Engineer: The target is an ArpU family phage packaging/lysis transcriptional regulator from Lysinibacillus.

Target sequence: MKIRHIQLVDEKLTRKAVEEKIEKYRMYLLTVPADYLSKITASYSLAPANSDQFNSKTENAAIKRVEFELAREKYFNWMHKGLMSLKEDERQIIVRRYLQLETEYDIDIWMDLSIGKTKYYKKKWQAVLRLAFALKIEVYQQDRNEVS

Starting minibinder: DEIIEELLELVEEIKEEFFKVMEKVDDIKLEIFKAAKKSKDGKKKKKLLDLFYYLNDDIFNEKFYDNFFDFINDLRSFIVNL

Structure prediction before any mutation:
Amino acid sequence: MKIRHIQLVDEKLTRKAVEEKIEKYRMYLLTVPADYLSKITASYSLAPANSDQFNSKTENAAIKRVEFELAREKYFNWMHKGLMSLKEDERQIIVRRYLQLETEYDIDIWMDLSIGKTKYYKKKWQAVLRLAFALKIEVYQQDRNEVS
Amino acid sequence: DEIIEELLELVEEIKEEFFKVMEKVDDIKLEIFKAAKKSKDGKKKKKLLDLFYYLNDDIFNEKFYDNFFDFINDLRSFIVNL
């Protein structure tokens, strides 16, 4: 009876949804000044860059730049808030593997954490799913013929 | 739908046993790597490192683990649709 109403998470599609959000995060990282990049990963929080110059001659260009920077900061804050719901080792794995411009290799991470490869991939998979729920982007199984 | 719930529990048990077996595989790879580091014979050392990287990079790589997780997801999906 309850099985007919169970919402089963599609872990494969949920992982893909998280990977898409990770890719967008990495694209935003390319737009951050180089001296600020080292602070993003270490703190798991964004400190706003003080780059506001009040000398733009084009109002629309200045407005668009501010709007972009606010959207970027909002996206970073959203991702970092989700990361704070993870356990510390899970968060380190996701950040070091995916959320840096120069990401680390899996082997370097599990060696540093003093865990085996299998425990590492188990934790990495669990971390991805937990992050999806924290970000509210998890994907549920659907009937084969339902269109949304 | 007690049967569906029972089958889903068996799938979780399969996941747990997979991780236990793979942890033993990790132990074997670690011992191979340790033996390579201790070897004073350059040819033996190379053979041991080649075996380690074969097991670690060619066989039990990230895709191997991803395929297992995908298999489990597909199996759960099939069971729920019974």

Analyst: Every structure and outcome here is computed, and none has been confirmed by experiment.

Engineer: The first mutant carries D1L, D26Q, F69E and R76W. What happens?

Analyst: The binder's Asp1 grazes the target's Met1 and Ile3, and Asp26, in helix 1, hydrogen-bonds to target Thr118. In helix 3, Phe69 rests on target Trp125, while Arg76 meets target Leu8 and Glu11. The mutant scores far below the start, with no reliable placement, and no single substitution can be blamed.

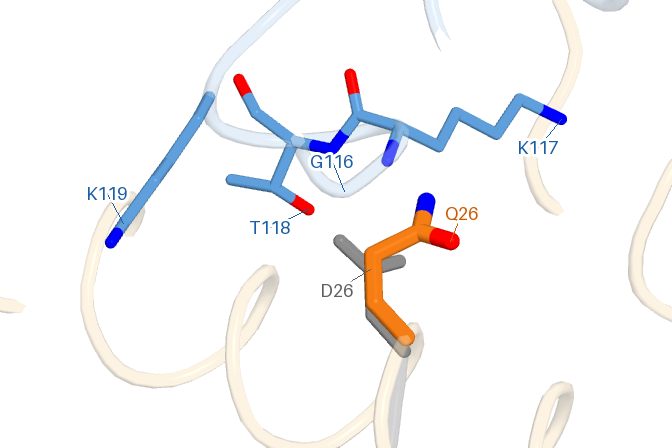
D26Q overlaid on the earlier pose near target Lys117 and Thr118, with the old side chain gray, the new orange and target residues blue. In every panel, a dashed line is a polar contact in that particular model; the text follows the consensus of the predictions, so the two can differ.

Engineer: What about E5M, in helix 1?

Analyst: Glu5 lies against the target's Ile3. The prediction stays about level, so the start is kept. Methionine only brushes target Ile6, suggesting a peripheral position.

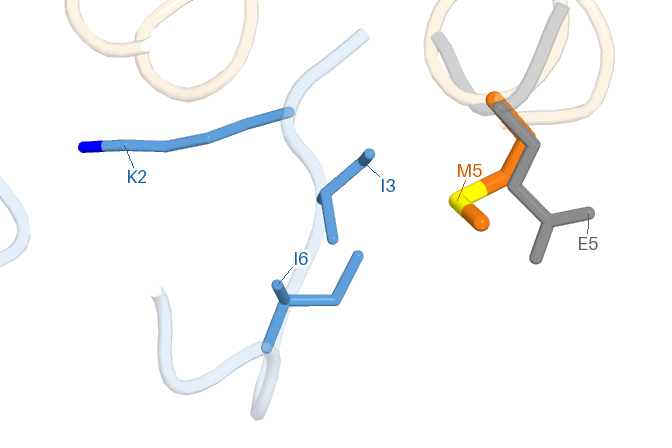
E5M beside target Ile3 and Ile6.

Engineer: And E5R, F19Y, D26S and F60S together?

Analyst: Besides Glu5 and Asp26, this replaces Phe19, against target Lys122, and the loop residue Phe60, whose backbone bonds to target Lys117. It comes out far behind, without a dependable pose. Serine may be too short to replace Asp26's hydrogen bonds, though that isn't isolated.

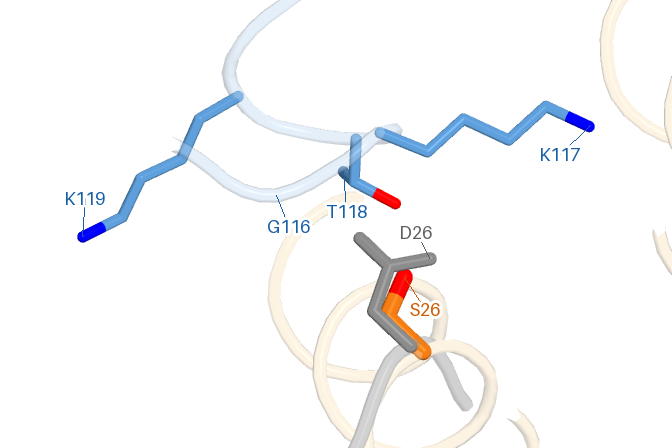
D26S overlaid on the earlier pose near target Lys117 and Thr118.

Engineer: What does F19Y do alone?

Analyst: Exchanging that helix 1 ring beside target Lys122 makes little difference, and the start stays. Tyrosine keeps the contact, although binder Arg76 loses its salt bridge to target Glu11.

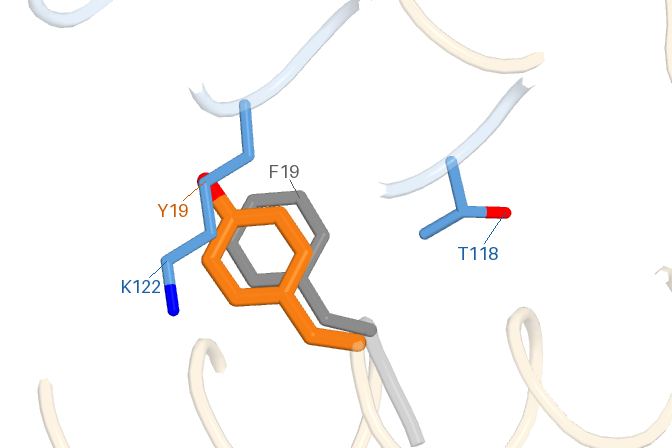
F19Y beside target Thr118 and Lys122.

Engineer: How about F69E with S77Y?

Analyst: Phe69 covers the target's Trp125, and Ser77, further along helix 3, hydrogen-bonds to target Gln141. The pair scores far below the start and cannot be placed reliably. A carboxylate may suit the tryptophan face poorly, or tyrosine may crowd the serine's site.

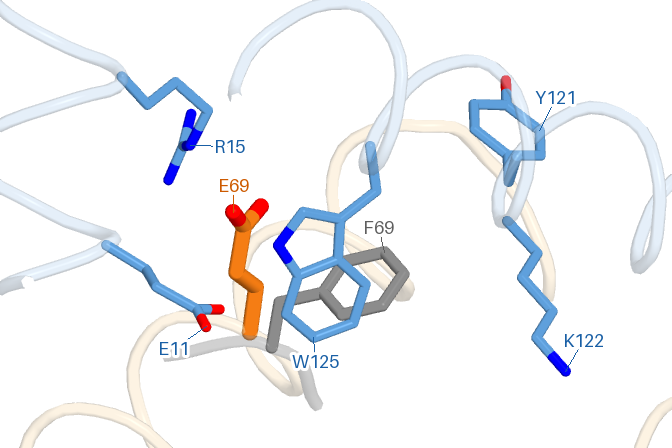
F69E near target Tyr121 and Trp125.

Engineer: Next, E5D, D66Y, F69W and D74W?

Analyst: Along with Glu5 and Phe69, this changes helix 3's Asp66, which skims target Arg15, and Asp74, salt-bridged to target Lys12. It falls far behind, with an uncertain pose. Large rings may overcrowd this helix while removing acids that complement the target's positive charges.

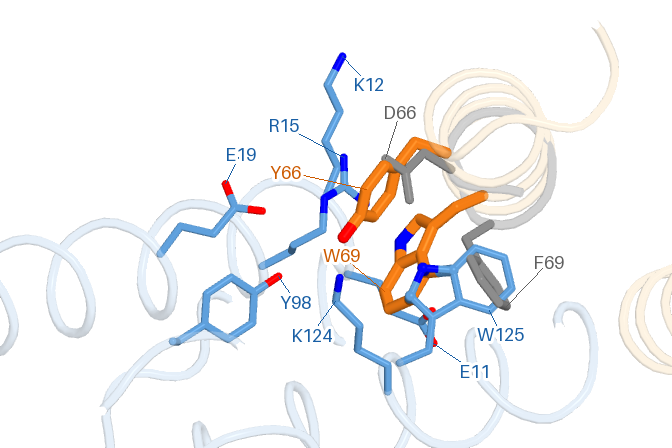
F69W and D66Y near target Arg15 and Trp125.

Engineer: What about I4V and M22E, both in helix 1?

Analyst: Ile4 touches the target's Ile3, and Met22 lies against target Thr118, bonding to it through the backbone. This scores far below the start, and no trustworthy complex forms. Burying a charge in methionine's place could be costly, but the substitutions aren't separated.

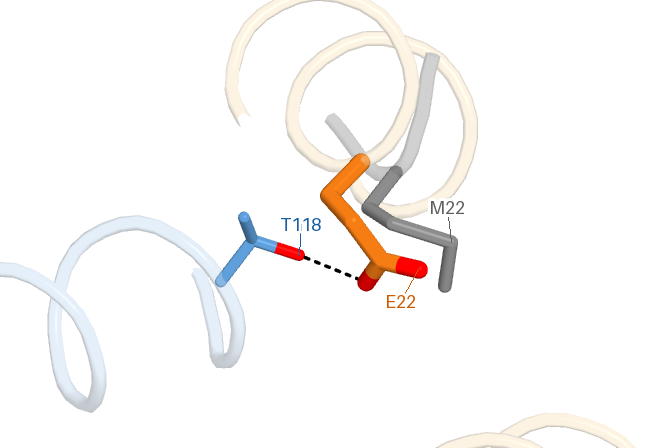
M22E beside target Thr118.

Engineer: And K15R, in the same helix?

Analyst: The binder's Lys15 has no consistent target partner. The mutant comes out ahead in the prediction and becomes the best design so far. Arginine forms a salt bridge with target Glu11 and lies against Trp125, while binder Leu8 now meets the target's Leu8. The flat guanidinium group probably suits a site offering both an acid and an aromatic face.

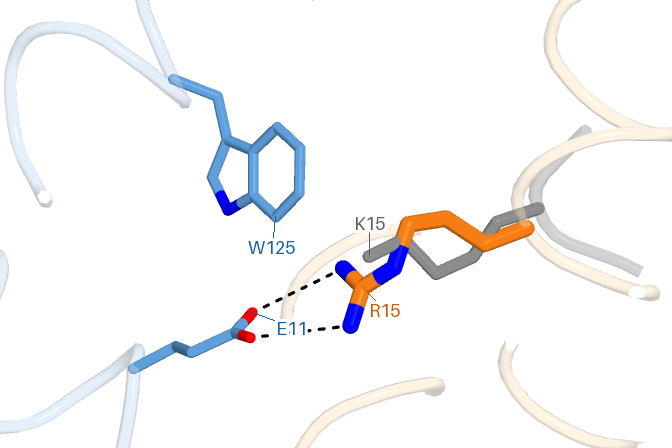
K15R with target Glu11 and Trp125.

Engineer: Building on that, F60Q?

Analyst: Phe60 reaches target Lys117 through its backbone. Glutamine scores below the best design so far and is dropped. The backbone bond survives, so the contacts don't explain the loss. Perhaps the ring supports the binder's loop.

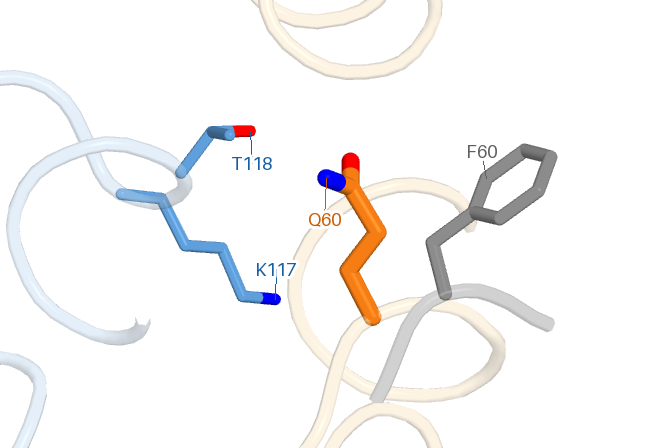
F60Q near target Lys117 and Thr118.

Engineer: What about R15K with E62Y?

Analyst: Binder Arg15 engages target Glu11 and Trp125. Glu62, in helix 3, touches target Tyr121 and pairs with Lys124, but sits near the like-charged Asp106. The mutant comes out behind. Tyrosine meets target Asp106, Lys117 and Tyr121 without that salt bridge, and lysine hardly reaches Glu11. Undoing K15R could explain the decline, leaving E62Y's effect unclear.

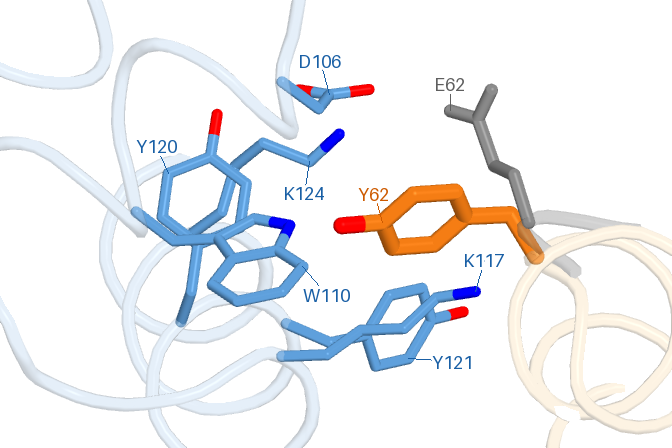
E62Y among target Asp106, Lys117, Tyr121 and Lys124.

Engineer: And R15Y, E16D, N56V and R76W?

Analyst: The binder's Arg15 and Arg76 both pair with target Glu11, Glu16 pairs with target Lys122, and helix 2's Asn56 hydrogen-bonds to target Lys117. The result is far below the best design so far, with no credible pose. Depriving Glu11 of both arginines is one plausible cause.

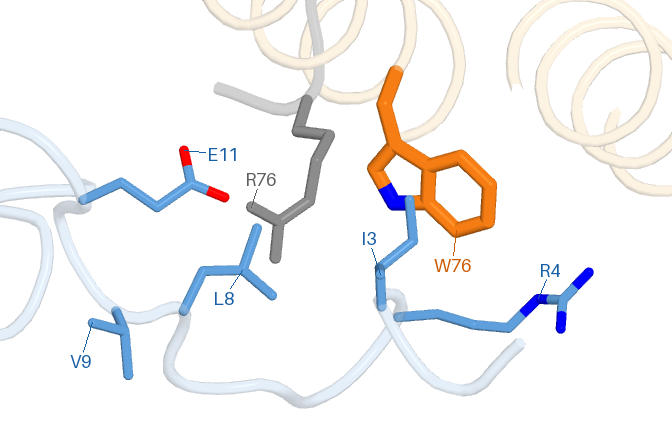
R76W near target Leu8, Val9 and Glu11.

Engineer: How do L8N, R15H, F19M and D26A fare?

Analyst: These helix 1 residues touch, respectively, the target's Leu8, Glu11 and Trp125, Thr118 and Lys122, and Thr118 again. The mutant lands far behind, its placement unresolved. Alanine cannot supply aspartate's side-chain hydrogen bonds, though any of these changes may contribute.

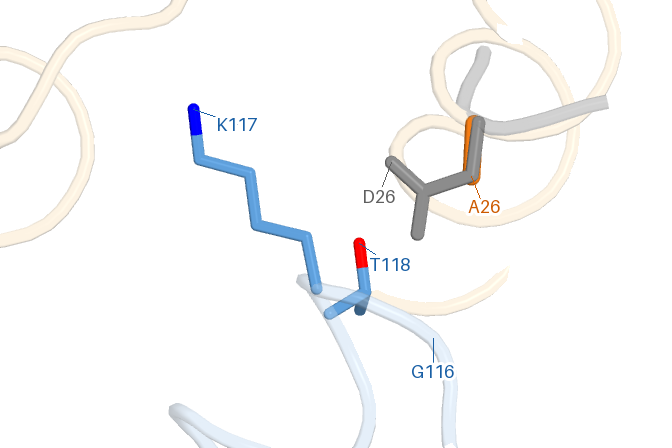
D26A overlaid on the earlier pose near target Lys117 and Thr118.

Engineer: What of L8G, R15K, E23D and F69W?

Analyst: Binder Leu8, Arg15 and Phe69 line the target's Leu8, Glu11 and Trp125 region, while Glu23 rests against target Thr118 and Lys119. This scores far below the best design so far, without a settled pose. Glycine may weaken helix 1, compounding the loss of arginine.

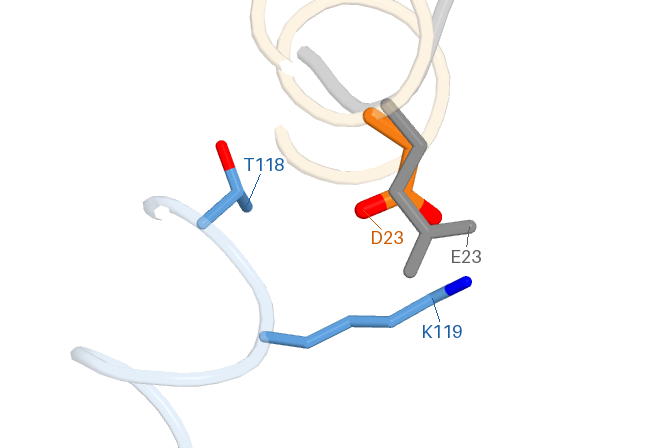
E23D beside target Thr118 and Lys119.

Engineer: Next, D57V, N61G, F69M and F78E?

Analyst: Asp57 in helix 2 and Phe78 in helix 3 lack steady target contacts, the loop's Asn61 grazes target Lys117, and Phe69 covers Trp125. The mutant comes out ahead, and all four substitutions carry forward. Met69 touches target Tyr121 as well as Trp125, while Val57 brushes target Ile107 and Glu78 brushes Arg144. Binder Phe33 and Phe52 now meet target Met111, and Asn56 meets Trp110, although it loses a hydrogen bond to Lys117. Broader nonpolar contact may explain the gain, but no substitution can take the credit alone.

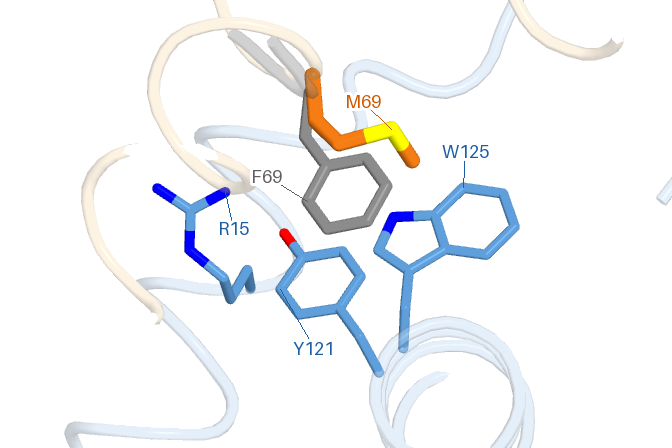
F69M with target Arg15, Tyr121 and Trp125.

Engineer: From there, R15K, E23M, D26L and R76E?

Analyst: Binder Arg15 holds target Glu11 and Trp125, Glu23 and Asp26 flank target Thr118, and Arg76 lies along target Leu8. The prediction puts this far behind, with no convincing pose. Helix 1 loses acids facing a lysine-rich patch, and Glu76 might repel target Glu11.

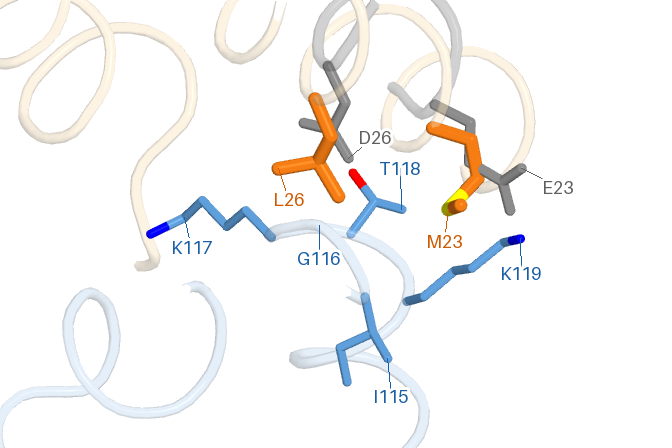
D26L and E23M overlaid on the earlier pose near target Lys117, Thr118 and Lys119.

Engineer: And F19T, F60M, N73Q and V80L?

Analyst: Phe19 contacts target Thr118 and Lys122, and Phe60 skims Lys117. In helix 3, Asn73 hydrogen-bonds to target Asp10 and the Glu11 backbone, while Val80 meets target Ile6 and Leu8. It scores far below the best design so far and isn't placed reliably. Glutamine's extra length might spoil those bonds, or the lost rings may matter.

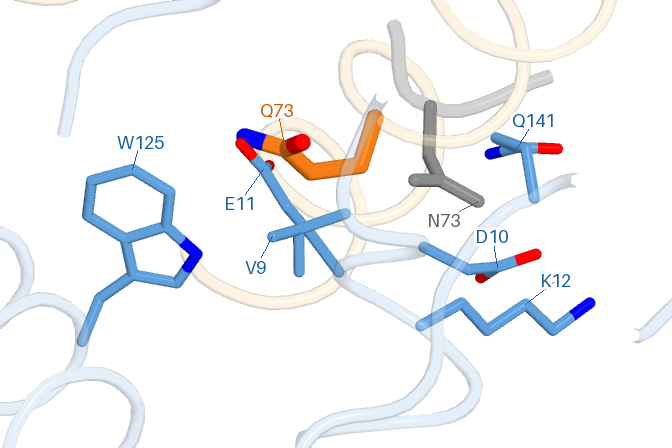
N73Q overlaid on the earlier pose near target Asp10, Glu11 and Gln141.

Engineer: What about F19Y with K29T?

Analyst: Phe19 lies against target Thr118 and Lys122, and Lys29, also in helix 1, just reaches target Lys117. The pair scores above the best design so far and replaces it. Tyrosine keeps the ring's contacts, while threonine has no steady partner. Binder Glu23 and Asp26 gain salt bridges to target Lys119 and Lys117, though Asp66 lets go of target Tyr121. Removing a positive charge may free Lys117 to pair with Asp26. F19Y alone changed little, but that was in an earlier design, so crediting K29T remains an inference.

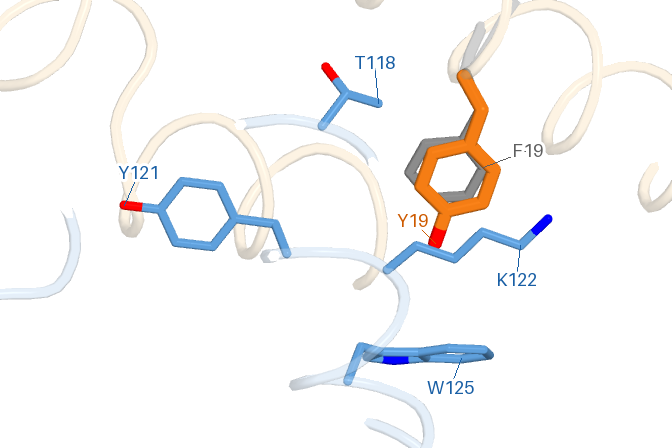
F19Y near target Thr118 and Lys122.

Engineer: And L8V?

Analyst: The binder's Leu8 rests against the target's Leu8. The mutant scores about the same, so leucine stays. The shorter valine makes only faint contact, and binder Ser77 loses its bond to target Gln141, apparently at little cost.

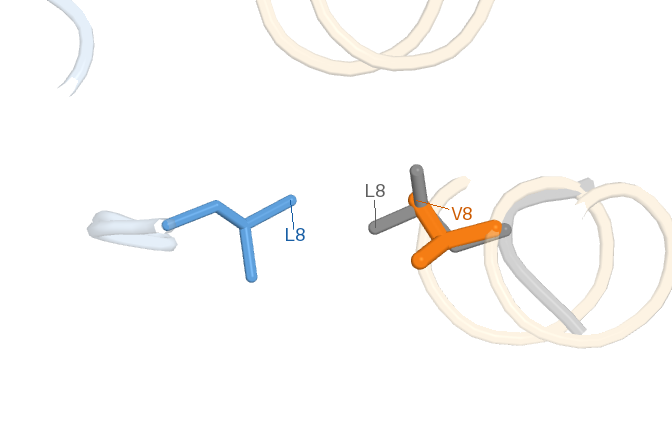
L8V beside target Leu8.

Engineer: Which design is best overall?

Analyst: The one carrying K15R, F19Y, K29T, D57V, N61G, F69M and F78E. It scores far above the start, with a confidently predicted interface.

Final sequence: DEIIEELLELVEEIREEFYKVMEKVDDITLEIFKAAKKSKDGKKKKKLLDLFYYLNVDIFGEKFYDNFMDFINDLRSEIVNL

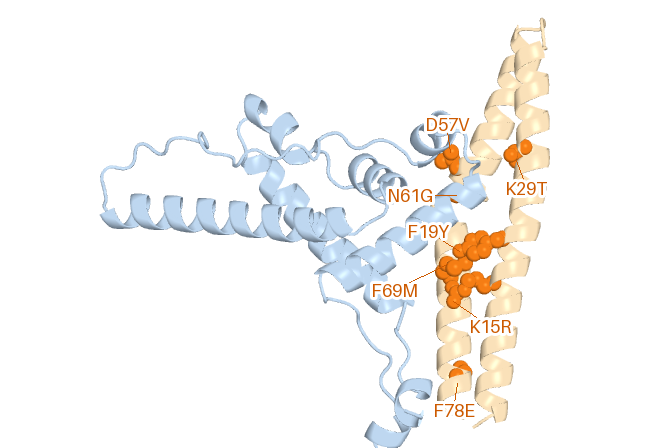
The final complex, with the target pale blue, the binder pale orange and side chains differing from the start as orange spheres.

Engineer: So what does this target want from a binder?

Analyst: The predictions favor arginine at binder position 15, reaching target Glu11 and Trp125, the only gain isolated to one substitution. Around the target's Lys117, Thr118, Lys119 and Lys122, they favor acids at binder positions 16, 23 and 26, rings at 19 and 65, Met22, and a neutral residue at 29. Nonpolar side chains suit binder positions 33, 52, 57 and 69, facing target Met111, Ile107 and Trp125. The binder's Glu62, Asn73, Arg76 and Glu78 anchor helix 3 through polar contacts, and phenylalanine is preferred to glutamine at 60.

Binder positions 5 and 8 tolerate some change. The predictions argue against replacing Asp26, Asn73 or Arg76, or putting glutamate or tryptophan at 69, though those warnings all come from mutants with several substitutions.